The target was an RNase III domain-containing protein from Euryarchaeota, possibly a single domain of it.

Target sequence: MSLEKFGDSFINFVYSLAKSQILGEYDGVKVPNSCLAEALTLSKIESPRRSDKHKKGDFVEKIVAKSWIDGKITEEECVDIIKSAIMKYDLKERNEERKAIIEGFKDLLNEIKKRC

Starting minibinder sequence: SEEEARMLLAEILILFNEFEQSQQLSLRQFTGFADRFSRIHKYFLRVQAEGGDPKKLEEIIAQLKALIKDIKEAAEEGLRRQEAEAANN

The predicted pose of the binder on its target:
Amino acid sequence: MSLEKFGDSFINFVYSLAKSQILGEYDGVKVPNSCLAEALTLSKIESPRRSDKHKKGDFVEKIVAKSWIDGKITEEECVDIIKSAIMKYDLKERNEERKAIIEGFKDLLNEIKKRC
Amino acid sequence: SEEEARMLLAEILILFNEFEQSQQLSLRQFTGFADRFSRIHKYFLRVQAEGGDPKKLEEIIAQLKALIKDIKEAAEEGLRRQEAEAANN
């Protein structure tokens, strides 16, 4: 099983759980790879400046998956970080949700870097 | 083994992703299964930190397999409900 495929499932899980807890309703969300790429660019994690967005998003999936596997961060901590970032946005508006996703994963990546 | 437990944890996350996208689980089911998953995972981390007692790892593996079974059964029931609704439209 590749880290990217596992990481994608983990990212969708923590975001969907965070969103559901805020809204009190279920909305299964597939987090766009482009949002992860943008979150990486805005984060404190150094990334290859000339890599395409798809590779940047895959890199995020690998980072998050490895951190979770290594026990450096738990799914509950990820959900709490995401919730704190996204609760100020109108998650029922597409453009607002996109901004929320980017900020949430930026904050998650920064916390992962801090723990490394 | 710790590797088997880790693989079962990963399988559960893949199942959540699949059944979220198809909306085969209700909000109550999703949050309840996620709670069970997190409690088992916390126990697994503690058992690893304590040296990986084989009996405790067997308990964890059994709990993970039971969770997988329960998720699949709930998702299958959800699919049957969706198919019944589509047939009425």

Every structure and binding outcome described here was predicted by computation, and none was measured.

The first mutant carried His41Trp in helix 2 of the binder, where the histidine lay against target Trp68 and Glu75 and hydrogen-bonded to the glutamate. The calculation disfavored it relative to the starting design, which remained the reference. No reliable bound arrangement was obtained, possibly because the larger indole could neither fit beside target Trp68 nor reproduce the hydrogen bond.

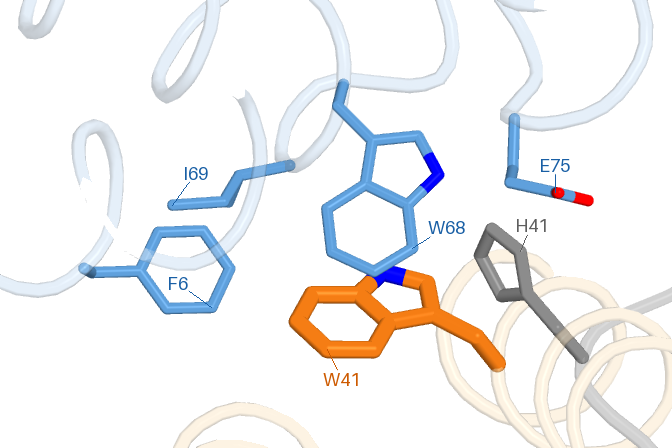
His41Trp near target Phe6, Trp68, Ile69 and Glu75, with the old side chain in gray, the new one in orange and target residues in blue. The close-ups each come from a single predicted structure, whose polar contacts are dashed; only those that persist from model to model count as bonds in the text.

Phe30Leu and Ser38Val were introduced together in helix 2. Phe30 had contacted target Phe13, Ser16, Leu17 and Tyr26, while Ser38 had hydrogen-bonded to target Glu75 and touched Glu76. The pair was expected to hurt binding and was dropped. The binder could not be placed with confidence. Valine lacks the serine hydroxyl and leucine differs in shape from an aromatic ring, so either replacement could have been responsible.

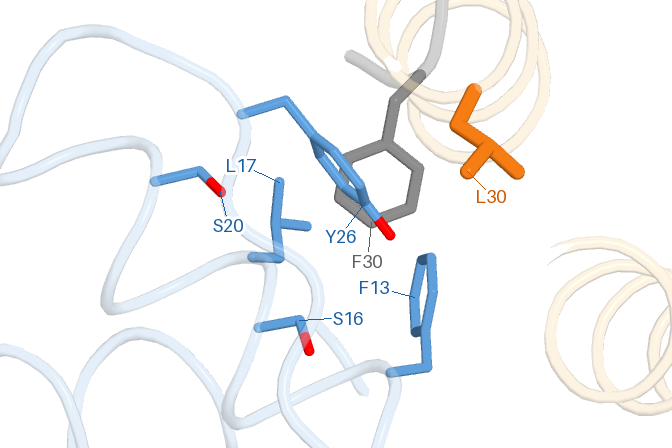
Phe30Leu beside target Phe13, Ser16, Leu17, Ser20 and Tyr26.

The next mutant combined His41Gln, at the position facing target Trp68 and Glu75, with Asn89Gln at the binder's C terminus, which had no persistent contact. It was disfavored and gave no dependable model of the complex. Position 41 seemed the likelier cause, since a flexible amide may substitute poorly for a ring that both packs and hydrogen-bonds, but the replacements were not separated.

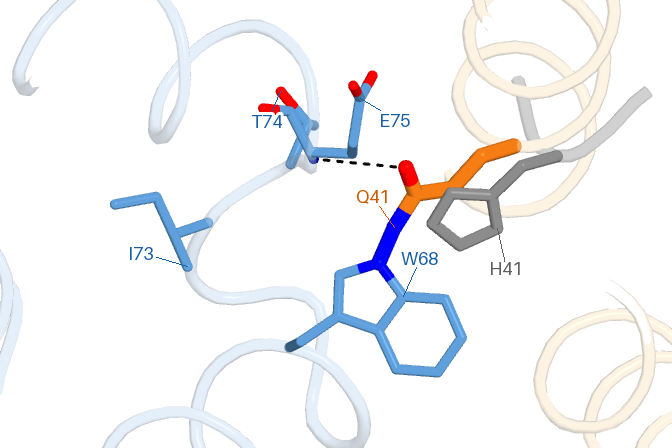
His41Gln with target Trp68, Ile73, Thr74 and Glu75.

In helix 1, Phe16Leu replaced a ring that rested on target Phe13. This mutant was strongly favored by the calculation and became the reference. Leu16 still met target Phe13. Elsewhere, binder Gln21 reached target Gly28, binder Ala34 reached target Leu17, and binder Leu25 formed a backbone hydrogen bond with target Tyr26, although binder Asn17 lost its hydrogen bond to target Asn12. The smaller hydrophobic side chain probably let both helices settle more comfortably around the target's ring.

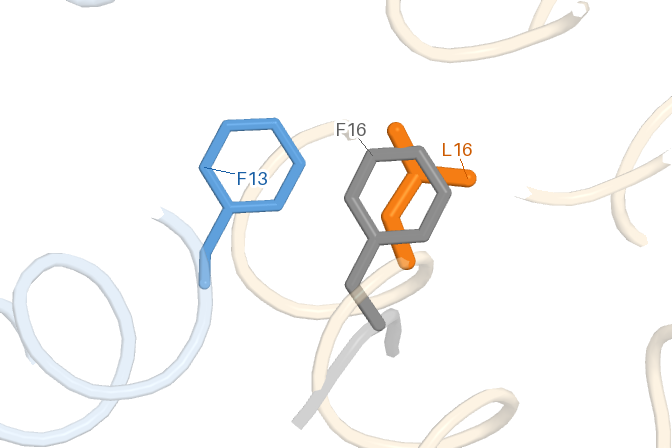
Phe16Leu next to target Phe13.

Ala34Asn altered a helix 2 residue whose methyl group lay against target Phe13 and Leu17. It was expected to hurt binding severely and was not kept. The prediction yielded no trustworthy placement of the binder. A plausible reason was the cost of burying a polar amide against nonpolar side chains that offered it no hydrogen bonds.

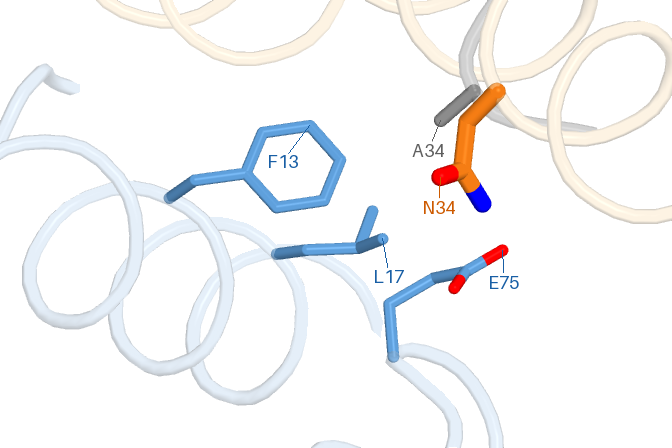
Ala34Asn among target Phe13, Leu17 and Glu75.

Leu27Val was paired with Phe37Asn. Leu27 had covered the target loop of Gly24, Glu25 and Tyr26, and Phe37 had leaned on target Trp68 and Glu75. The calculation strongly disfavored the combination, and the reference stood. The binder adopted a different pose, in which Val27 had no lasting contact and Asn37 lay against target Phe13. Shrinking hydrophobic side chains at separate points along helix 2 may have loosened its register, though the share of each replacement was unknown.

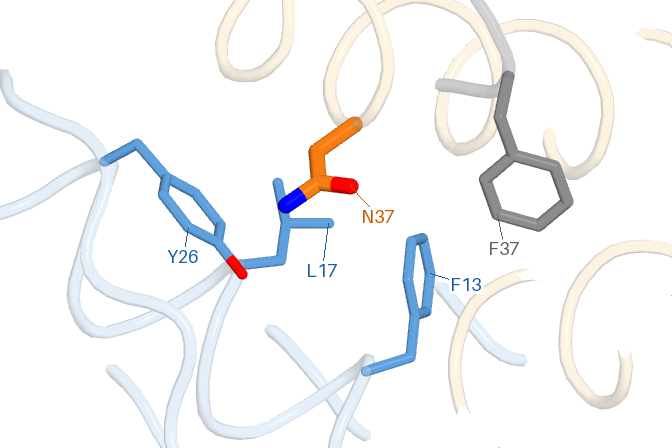
Phe37Asn with target Phe13, Leu17 and Tyr26, the reference binder being superposed on the mutant's pose.

Ala10Met lengthened a helix 1 side chain that touched only target Phe6 in the reference. The replacement was expected to help, and it was carried forward alongside Leu16. Met10 retained the contact with target Phe6 and extended to Met1, Trp68 and Ile69. Its flexible, nonpolar chain appeared to fill a hydrophobic recess that alanine was too short to occupy.

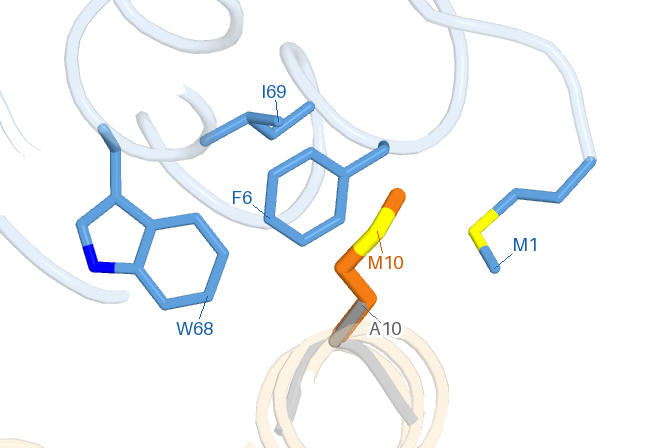
Ala10Met with target Met1, Phe6, Trp68 and Ile69.

Phe30Ala removed the helix 2 ring that now sat on target Phe13 and Leu17. Predicted binding was essentially unchanged, and the reference was retained. Ala30 touched target Tyr26, binder Asn17 and Glu20 gained contact with target Phe13, and binder Leu27 met target Ser20. In exchange, binder Leu25 and Leu27 lost their interactions with target Tyr26, and binder Ala34 left target Phe13. The ring seemed dispensable, perhaps because neighboring residues repacked to compensate.

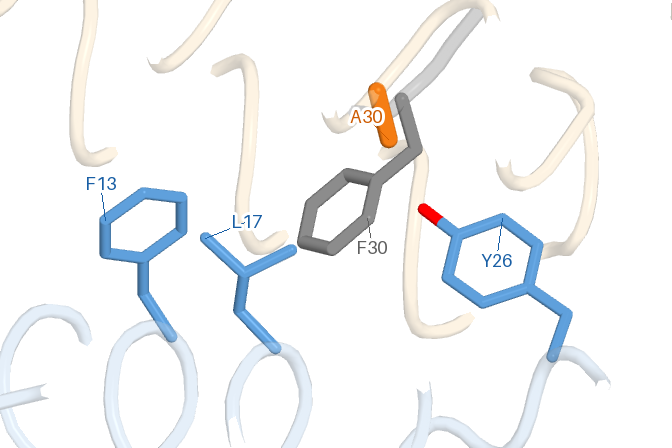
Phe30Ala near target Phe13, Leu17 and Tyr26.

Gln21Glu placed a charge in helix 1, where the glutamine had touched target Gly28 and hydrogen-bonded to the backbone of Val29. The calculation showed no clear preference, so Gln21 stayed. Glu21 formed a salt bridge with target Lys30, while binder Leu27 lost contact with target Glu25. The ion pair probably did no more than offset the interactions given up.

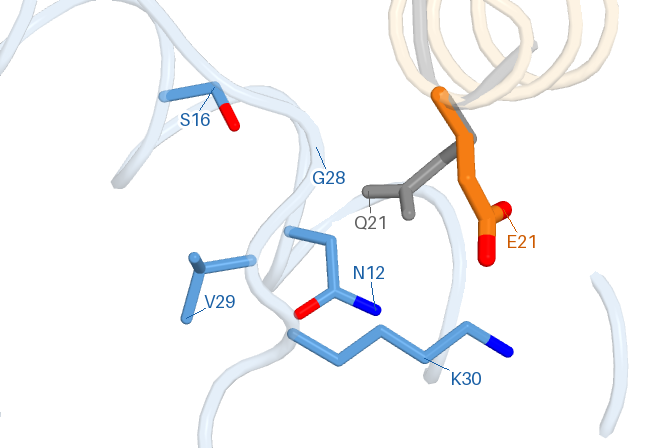
Gln21Glu alongside target Asn12, Ser16, Gly28, Val29 and Lys30.

Another mutant joined Ile14Glu in helix 1 with Leu45Asn in helix 2. Ile14 had rested against target Met1 and Phe6, whereas Leu45 had only grazed target Gly71 and Thr74. Together they were expected to hurt, and neither was retained. Glu14 kept the same neighbors, and Asn45 remained at the fringe near target Thr74. Binder Arg6 gained a hydrogen bond to the backbone of target Ile69, but binder Phe37 parted from target Trp68. A carboxylate on a nonpolar patch was a likely liability, although asparagine might also have destabilized helix 2.

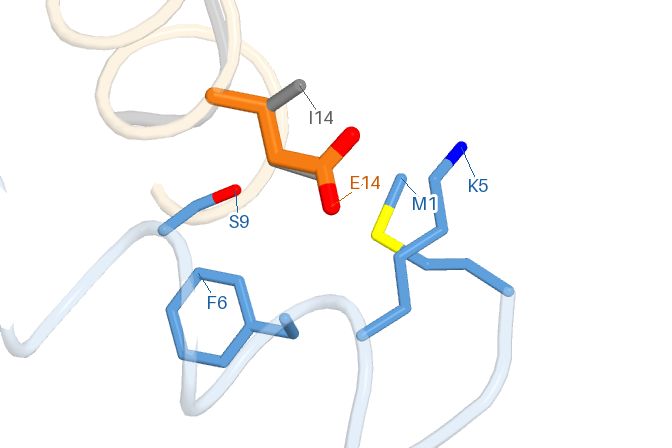
Ile14Glu with target Met1, Lys5, Phe6 and Ser9.

Phe30Ile put a β-branched side chain in place of the ring contacting target Phe13 and Leu17. This replacement was disfavored and set aside. Ile30 lay against target Tyr26 instead. Binder Ala34 lost target Phe13 and Leu17, and the backbone hydrogen bond from binder Leu25 to target Tyr26 disappeared, despite new contacts by binder Gln23 and Leu27. Because alanine had been tolerated, the shape of isoleucine was a more probable cause than the absence of the ring.

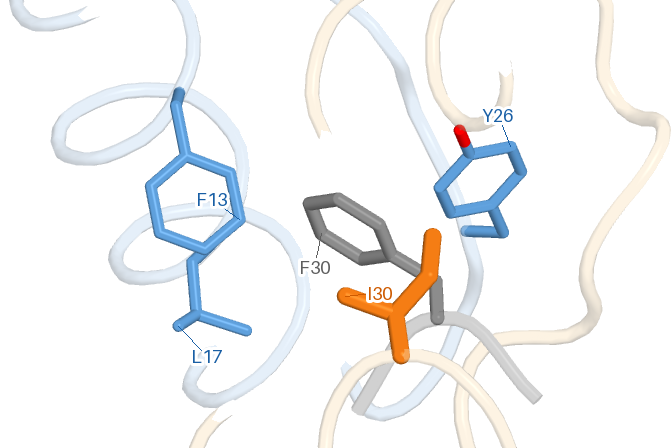
Phe30Ile beside target Phe13, Leu17 and Tyr26.

Glu20Tyr was then combined with Phe30Ala. In helix 1, Glu20 had hydrogen-bonded to target Ser16 and touched Tyr26, while Phe30 had covered target Phe13 and Leu17. The calculation favored this mutant, which became the reference with both replacements. Tyr20 spread across target Phe13, Ser16, Tyr26 and Gly28, hydrogen-bonded to target Ser20 and made a backbone hydrogen bond with target Tyr26. Ala30 only brushed target Phe13 and Leu17. Binder Asn17 and Gln21 gained hydrogen bonds to the target's Phe13 backbone and Ser16, respectively, while binder Leu13 left target Phe13 and binder Leu25 and Leu27 disengaged from target Tyr26. Since Phe30Ala alone had been neutral, the tyrosine probably supplied the gain, though it may have needed the room that alanine left.

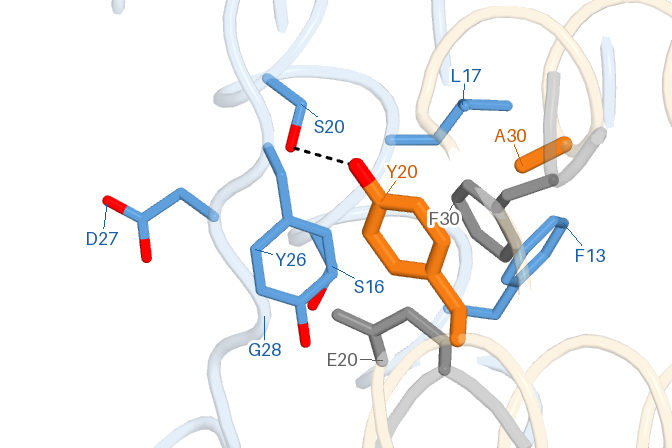
Glu20Tyr and Phe30Ala with target Phe13, Ser16, Leu17, Ser20, Tyr26 and Gly28.

In the loop between the binder's helices, Gln23Gly removed a side chain that lay on target Tyr26. It was expected neither to help nor to hurt and was not adopted. Gly23 made a backbone hydrogen bond with the same tyrosine, which suggested that the glutamine side chain was not essential.

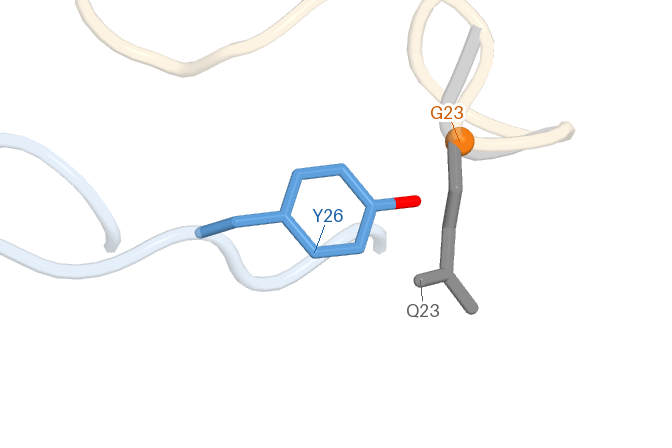
Gln23Gly next to target Tyr26.

Gln23Glu and Lys42Arg changed that same neighbor of target Tyr26 and a helix 2 lysine that formed a salt bridge with target Glu76. The mutant came out about level with the reference, which was kept. Glu23 still touched the tyrosine and Arg42 preserved the salt bridge, so each replacement apparently filled the role of its predecessor.

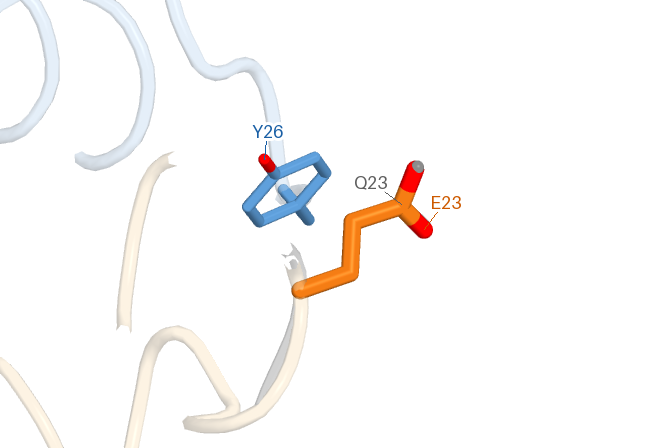
Gln23Glu beside target Tyr26.

Phe37Arg exchanged the ring lying against target Trp68 and Glu75 for a positively charged side chain. The calculation disfavored it, and Phe37 remained. Arg37 kept contact with target Trp68 and formed a salt bridge with Glu75. Nearby packing shifted: binder Leu9, Tyr20 and Leu27 lost target Trp68, Gly28 and Gly24, respectively, while new contacts arose at target Phe13 and Leu17. The salt bridge may not have repaid the cost of partly burying a long, charged side chain.

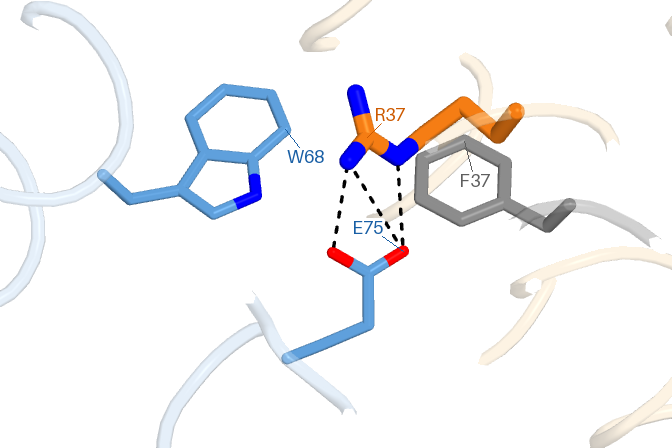
Phe37Arg with target Trp68 and Glu75.

Ala34Ile enlarged a residue that touched target Phe13 in the current reference. Little change in binding was predicted, and alanine was retained. Ile34 reached target Phe13, Leu17 and Glu75, and binder Ala30 settled onto target Phe13. However, binder Tyr20 lost target Gly28 and binder Ser38 lost target Glu76. The site seemed to accept added nonpolar bulk without profiting from it, in contrast to its earlier response to asparagine.

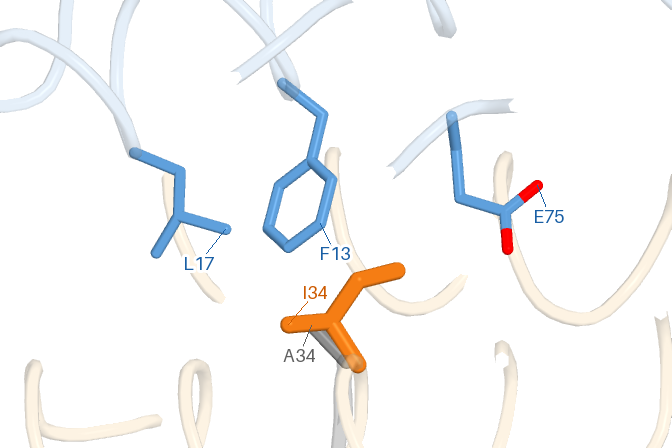
Ala34Ile among target Phe13, Leu17 and Glu75.

Tyr20Leu replaced the ring that spanned target Phe13, Ser16, Tyr26 and Gly28 and hydrogen-bonded to target Ser20. It was expected to hurt, so the reference was unchanged. Leu20 still touched target Ser16 and Tyr26 and kept the backbone hydrogen bond, but it no longer engaged target Phe13, Ser20 or Gly28. Binder Ala34 also lost target Phe13, among other shifts. The result supported the inference that the tyrosine's reach, its hydroxyl or both mattered here.

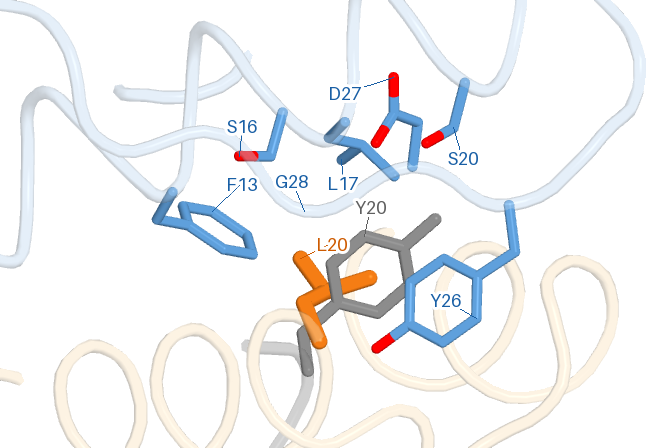
Tyr20Leu with target Phe13, Ser16, Leu17, Ser20, Tyr26 and Gly28.

Phe37Gln introduced a neutral amide where the ring had met target Trp68 and Glu75. The calculation was indifferent to this replacement, and it was not carried forward. Gln37 made only glancing contact with those residues, while binder Leu13 gained target Glu75 and binder Tyr20 lost target Gly28. An aromatic ring therefore seemed unnecessary at position 37, and the penalty for arginine more likely reflected its charge or length.

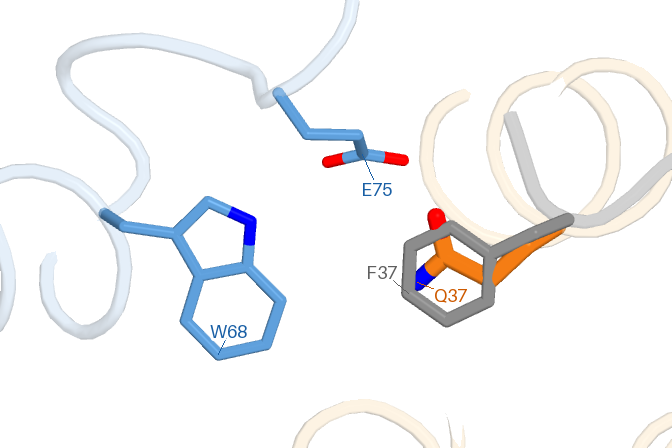
Phe37Gln near target Trp68 and Glu75.

The best design of the series carried Ala10Met, Phe16Leu, Glu20Tyr and Phe30Ala. It was strongly favored over the starting design, and its interface was predicted with confidence.

Final sequence: SEEEARMLLMEILILLNEFYQSQQLSLRQATGFADRFSRIHKYFLRVQAEGGDPKKLEEIIAQLKALIKDIKEAAEEGLRRQEAEAANN

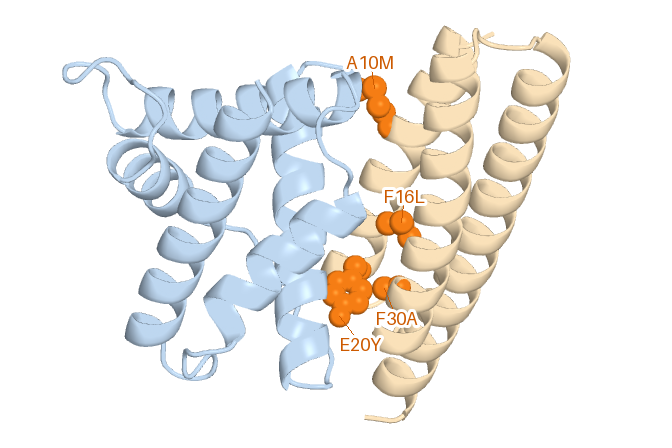
The whole final complex, with the target in pale blue, the binder in pale orange and the side chains that differ from the start as orange spheres.

Overall, the predictions favored a binder whose first helix covered the target's nonpolar surface around Met1, Phe6, Phe10, Phe13 and Trp68. Binder Leu9, Leu13 and Ile14 lined this face, with a long, flexible methionine preferred to alanine at position 10 and leucine much preferred to phenylalanine at 16. Tyrosine was favored at binder position 20, with a small alanine nearby at 30, where it could bridge target Phe13 and the Tyr26 loop and hydrogen-bond to target Ser20. Binder Asn17 and Gln21 added polar contacts. Along helix 2, the favored design kept Leu27 against the target's Gly24 and Glu25, a nonpolar residue at 34, Ser38 and His41 as hydrogen-bond partners for target Glu75, and a positive charge at 42 opposite target Glu76. Binder positions 21 and 23 tolerated the replacements tried.

The calculations argued against leucine at binder position 20, isoleucine at 30, asparagine at 34, arginine at 37 and tryptophan at 41. Glu14, Val27, Leu30, Asn37, Val38, Gln41 and Asn45 in the binder were suspect only as members of disfavored pairs. New salt bridges brought no predicted advantage, and the gains came with hydrophobic or aromatic side chains sized to fit the target's surface.